Q: The target is a head decoration protein from Micrococcales: MPGIVSKTLGSGDFRWLLHTHGIRDAVTTAMLDVSTFTKATHYPDGYFKSGLIVNIADPKAVKPFTGAAGEKLAFLMGDHETDGVEDRAAAFLFHGSIRTGFLPVSANLPAAAPAGFYFTAGV

The starting nanobody is: QLQLVESGGGLVQAGGSMRLSCAASGFIDYYEMGWHRQAPGKQRELVAKILNDIPKYDDSVKGRFTISRDNTKNTVYLQMNSLKVEDTAVYYCAAKDILARRKETYWGQGTQVTVSS

Structure prediction before any mutation:
């Protein structure tokens, strides 16, 4: 039933998410601090893509993931349109199994998966 | 389509309390939930909203109203204390799907709250 689970998760390309078992307990809601993102890098087509990597250390102001100390990795659940100005609430995966080859932006992704994640190469 | 049904409205004296409920037809875990109100001849205005466990209130109700949610019951509440005549309005439950690509808001049919002096 992957298609039914995908529609529950949001829209877009979810090939980066290996498993959906227990997904409701692995997802939290938080507020994208849209002004901290760059159009050319993060939303060149006018929307954030499913699987965007973020720093969710402050759930009131979710920022791009840079790999700096103190950051908390999470993944955007589903495509989200943006005007580049207004902050927007979204859902984020904070643990799970990730197919890193399908991520829309993988710059700064650590080679070793942080606690709570399992990374696998593509497919 | 998520459906929302408000209840708990009615007539109350100024200074009194009232609790509104909003029953949703499905899981509300991935929705920003809220209450809006519309007095006669005025535009609908935000009263309170809640994302996860973080509420935000209009200044006119801060300290008197409390929004809460119970995801296991698919229900959102508005506890209204120290009611004033100017709180008289139709109160609408609102839900914003945070998983949707486009911004969309679902509305209930509303419940009348009347505060008498």

A: All structures and binding effects described here are computed predictions rather than measurements.

Q: Numbering sequentially along each chain, what does Y to I at position 30 of the binder do?

A: It is predicted to be damaging, so the starting design remains the parent. In CDR1, Y30 only grazes target R24, V27, T29 and A91, yet the mutant cannot be placed reliably on the target. Such light contacts do not explain the loss.

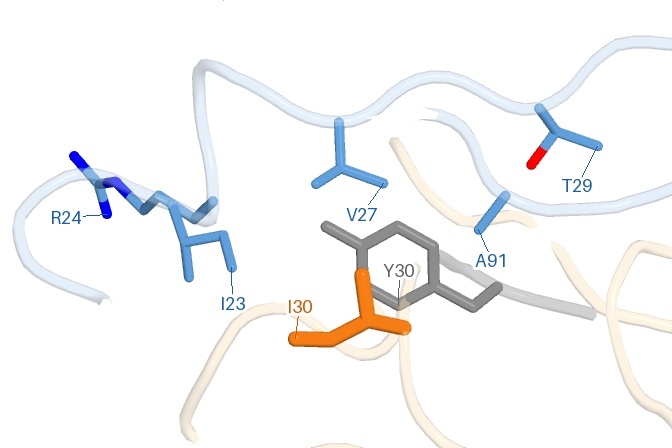
Y to I at position 30 beside target R24, V27, T29 and A91, with the old side chain gray, the new one orange and target residues blue. Here and below, any dashes link polar atoms that lie close in one sampled model; a bond that most other predictions lack is treated as absent in the text.

Q: What about E to L at position 32 with K to W at position 49?

A: This mutant comes out ahead in the prediction and becomes the parent. Neither old residue keeps a steady contact, whereas L32 in CDR1 rests against target M31 and A89, and W49 in CDR2 also meets M31. Binder I54 gains contact with target P59, and binder K96 a salt bridge to target E86. Covering a nonpolar patch probably helps, though neither replacement can take the credit alone.

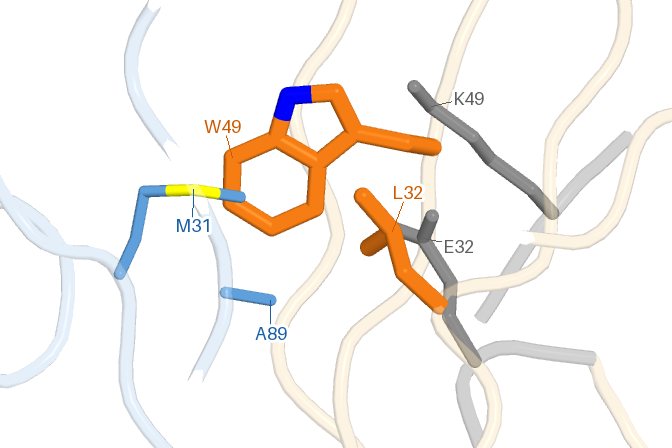
E to L at position 32 and K to W at position 49, with target M31 and A89.

Q: And K to E at position 96?

A: The charge reversal is predicted to be advantageous and is carried forward. This CDR3 residue trades its salt bridge with target E86 for one with target R88, perhaps a better-placed partner. Binder R101 gains a salt bridge to target E81, while binder R102 and K103 lose links to target R88 and D83, respectively.

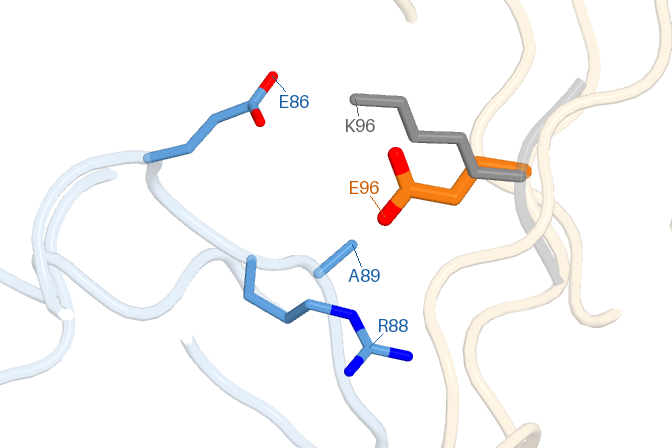
K to E at position 96, with target E86, R88 and A89.

Q: How does D to E at position 97 fare?

A: It is predicted to be tolerated, without gain, so the parent stays. In CDR3, D97 brushes target K7 and R88, and the longer glutamate brushes only R88. Binder E96 loses its salt bridge at no evident cost.

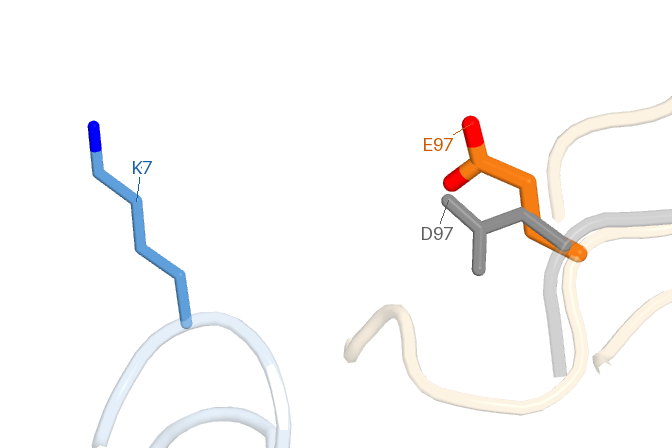
D to E at position 97, with target K7.

Q: What happens with I to A at position 98?

A: Alanine comes out ahead in the prediction and enters the parent. Like isoleucine at this CDR3 position, it nestles against target T29, A89 and A90, with a backbone hydrogen bond to target H80, and it adds a backbone-to-backbone bond with target A91. Binder N52 now hydrogen-bonds to target T28, binder L99 meets target A91, and binder E96 swaps its salt bridge for a hydrogen bond to the backbone of target A89. A smaller side chain may let the loop settle closer to the target strand.

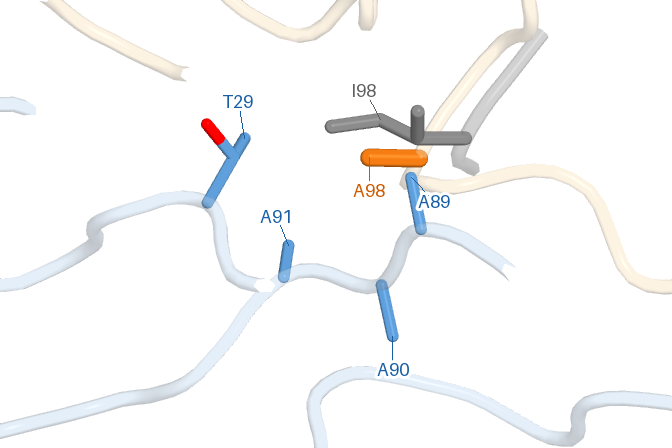
I to A at position 98, with target T29, A89, A90 and A91.

Q: And Y to M at position 30 with A to Y at position 98?

A: The pair is predicted to be severely damaging and is dropped. Binder Y30 lies against target V27 and T29, whereas methionine only skims target T8. Binder Y98 still fits against the same patch but loses the backbone bond to target A91, and the new contacts of binder N52 and L99 disappear. Crowding at 98 and lost packing at 30 could both contribute.

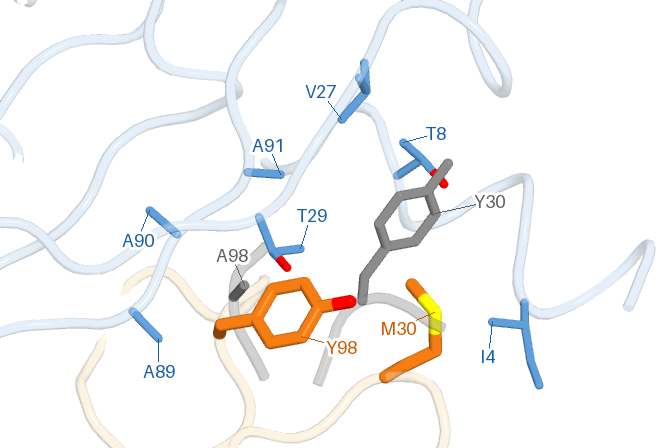
Y to M at position 30 and A to Y at position 98, with target T8, V27, T29 and A89 to A91.

Q: What does N to Q at position 52 do?

A: The prediction is about level, and N52 is retained. The longer CDR2 amide hydrogen-bonds to target T29 instead of T28, apparently an even exchange, although binder D29 also gains a salt bridge to target R24.

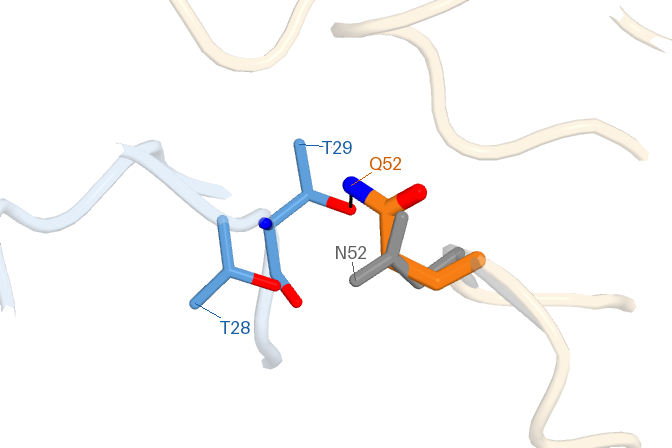
N to Q at position 52, with target T28 and T29.

Q: How about A to D at position 98?

A: It comes out far behind in the prediction, so alanine stays. No dependable binding arrangement emerges. The likely difficulty is burying a charge where alanine meets the uncharged target T29, A89 and A90.

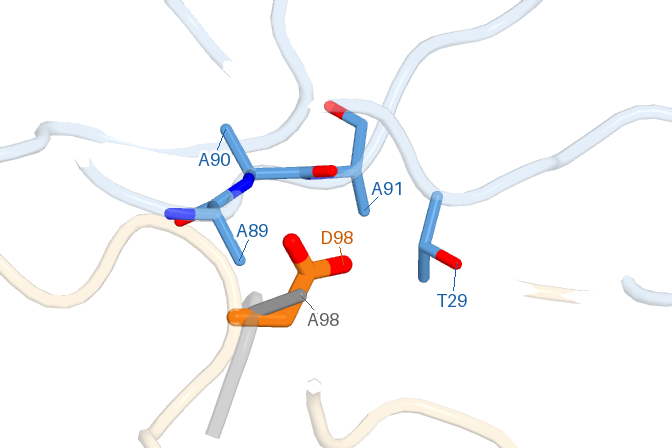
A to D at position 98, overlaid on the parent's pose, with target T29 and A89 to A91.

Q: And L to Q at position 51 with R to K at position 102?

A: Together they are predicted to be highly damaging, and neither is kept. In the parent, CDR2's L51 covers target T29, A30, M31 and A89, while CDR3's R102 hardly reaches target E81 and R88. The mutant's placement is uncertain. A polar amide on that largely nonpolar patch is a plausible cause, but the two effects are not separated.

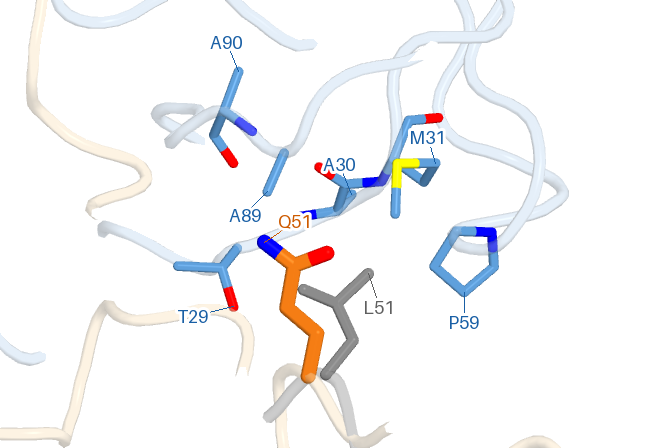
L to Q at position 51, overlaid on the parent's pose, with target T29, A30, M31 and A89.

Q: What comes of A to V at position 98?

A: Valine is predicted to be tolerated but does not displace alanine. It keeps the bond to target H80 and the packing against A89 and A90, though not the links to T29 and A91. Binder Y30, N52 and E96 each lose a contact too. Valine seems small enough to fit nonetheless.

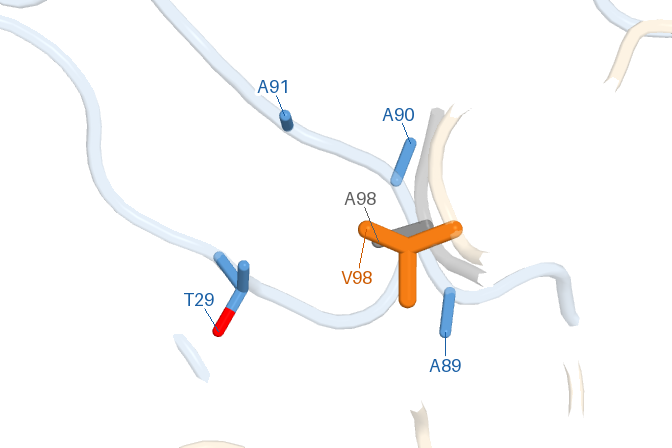
A to V at position 98, with target T29 and A89 to A91.

Q: What about L to H at position 51 with N to H at position 52?

A: This mutant falls far behind in the prediction, leaving the parent unchanged. Binder H51 keeps target T29 and A30 but exchanges M31 and A89 for P59 and K60. Binder H52 lacks the hydrogen bond to target T28, and binder Y30 leaves target T29. Two polar rings may fit these strands poorly, though the share of each is unknown.

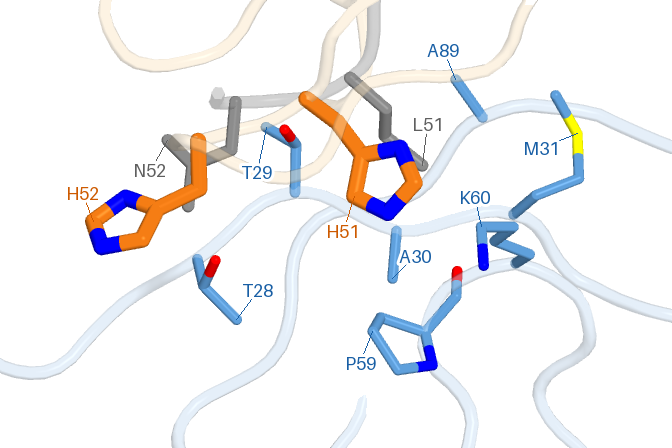
L to H at position 51 and N to H at position 52, with target T28 to M31, P59, K60 and A89.

Q: And A to M at position 98?

A: Methionine is predicted to be damaging and is set aside. It preserves alanine's packing and the bond to target H80, but not the bond to A91. Binder Y30, L32 and E96 lose links to target T29, M31 and A89, respectively, suggesting that the longer side chain props the surfaces apart.

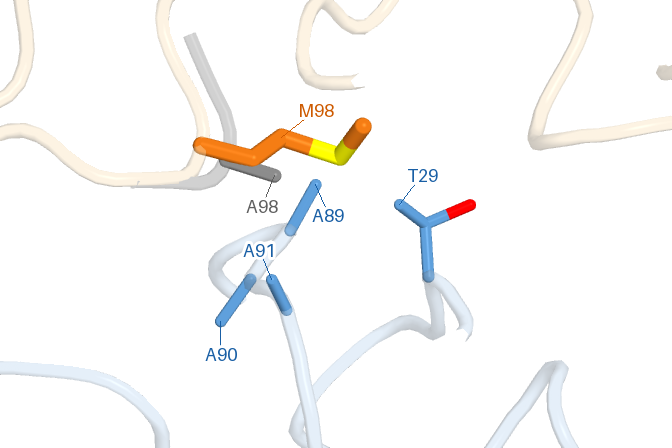
A to M at position 98, with target T29 and A89 to A91.

Q: How do F to E at position 27 and W to K at position 49 fare together?

A: They are predicted to be advantageous, and both pass into the parent. In CDR1, F27 has no lasting contact, whereas E27 forms a salt bridge with R24 on a target helix. Restoring binder K49 gives up tryptophan's contact with target M31, while binder E96 and A98 lose links to target A89 and T29, respectively. The new charge pair may outweigh these losses, but neither replacement is assessed alone.

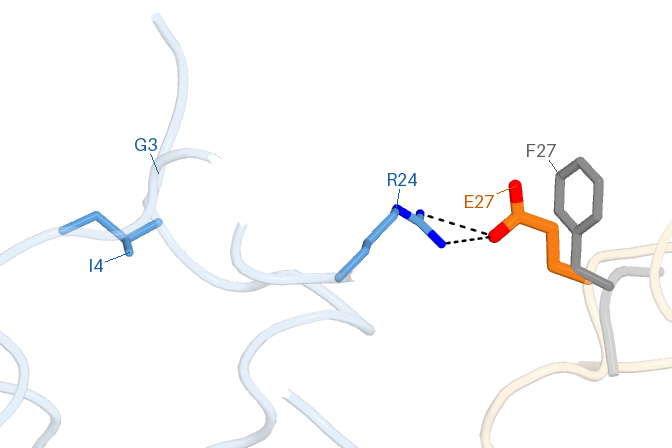
F to E at position 27, with target G3, I4 and R24.

Q: What does K to P at position 103 do?

A: It comes out about even in the prediction, so lysine stays. In CDR3, K103 makes a salt bridge to target E86, hydrogen-bonds to the backbone of target D87 and leans on target R88. Proline keeps only the R88 contact, suggesting that the polar links add little overall.

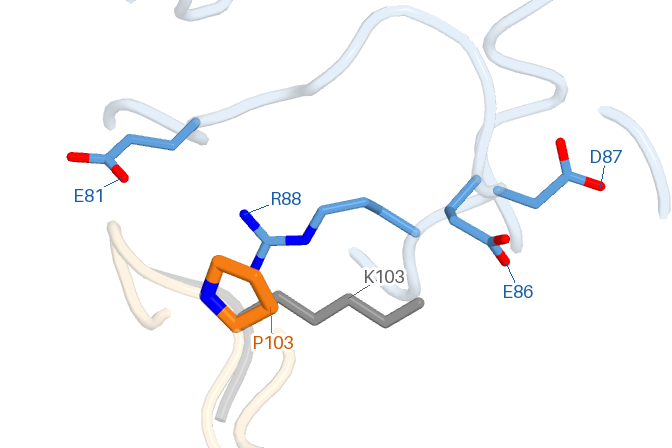
K to P at position 103, with target E81, E86, D87 and R88.

Q: And Y to P at position 30 with A to D at position 100?

A: The combination is predicted to be severely damaging and is discarded. In the parent, Y30 covers target V27 and T29, and CDR3's A100 has a backbone hydrogen bond to target R88. The mutant has no trustworthy modelled position. Proline might distort CDR1, or aspartate might unsettle CDR3.

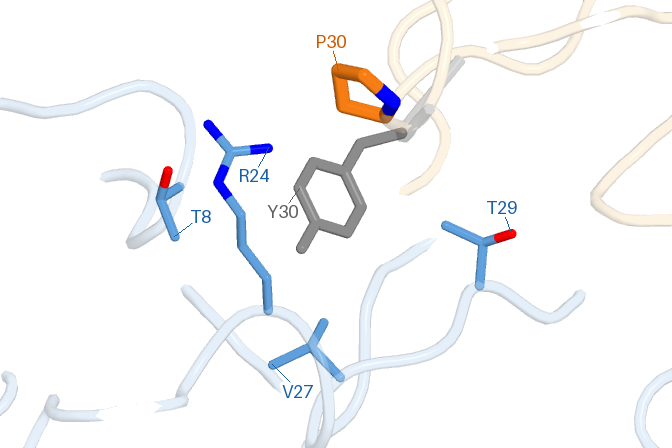
Y to P at position 30, overlaid on the parent's pose, with target T8, R24, V27 and T29.

Q: How about K to S at position 103?

A: Serine is predicted to be tolerated, and the parent stands. It loses lysine's links to target E86 and D87 but still touches R88. Competition from water may make those links worth little.

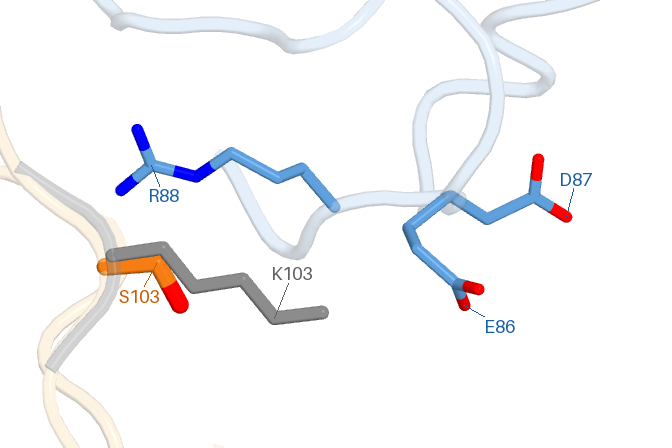
K to S at position 103, with target E86, D87 and R88.

Q: And K to W at position 103?

A: The prediction is essentially unchanged, so tryptophan is not adopted. It lies across target E86, D87 and R88 without lysine's polar bonds. Binder Y30, A98 and R102 gain contacts with target R24, T29 and R88, respectively, yet these bring no clear advantage.

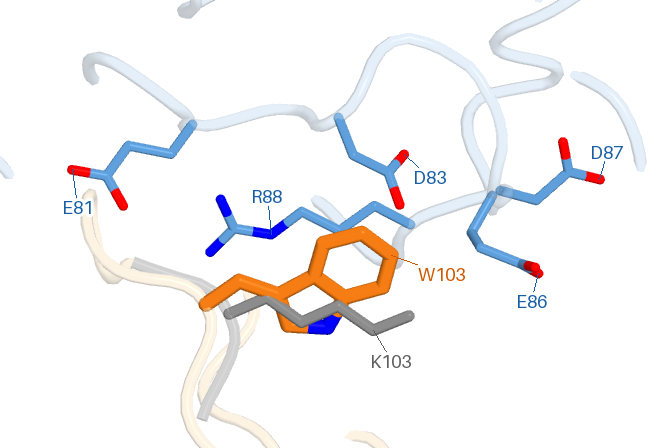
K to W at position 103, with target E81, D83, E86, D87 and R88.

Q: Which design is best overall?

A: The parent carrying E27, L32, E96 and A98, which comes out far ahead of the start in the prediction and has a confidently modelled interface.

Its sequence is: QLQLVESGGGLVQAGGSMRLSCAASGEIDYYLMGWHRQAPGKQRELVAKILNDIPKYDDSVKGRFTISRDNTKNTVYLQMNSLKVEDTAVYYCAAEDALARRKETYWGQGTQVTVSS

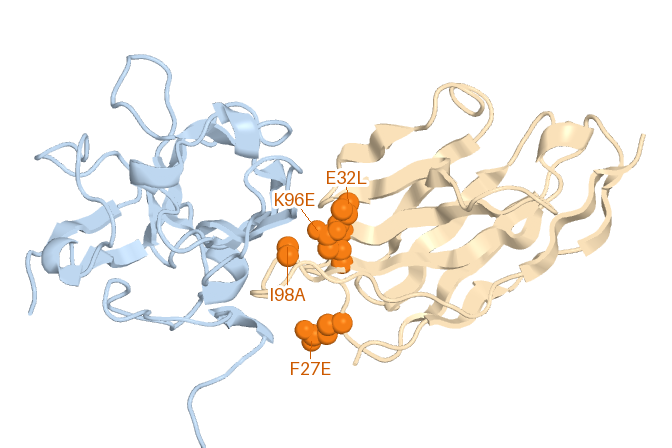
The final complex, with the target pale blue, the binder pale orange and side chains that differ from the start as orange spheres.

Q: What does this target want from a binder?

A: The predictions favor nonpolar cover for the target's strands, with binder Y30 over target V27 and T29, and binder L32 and L51 over target M31 and A89. They favor a small, uncharged side chain, alanine or valine, at binder position 98, where CDR3 makes backbone hydrogen bonds.

Around that core, the favored design pairs binder E27 with target R24, and binder R101, which is never varied, with target D79 and E81. On the binder, glutamate is preferred to lysine at 96, either amide serves at 52, either acid at 97, and 103 accepts very different side chains.

The predictions argue against bulk or negative charge at 98 and against giving up Y30. Polar replacements for binder L51 also look best avoided, although that evidence comes only from paired replacements.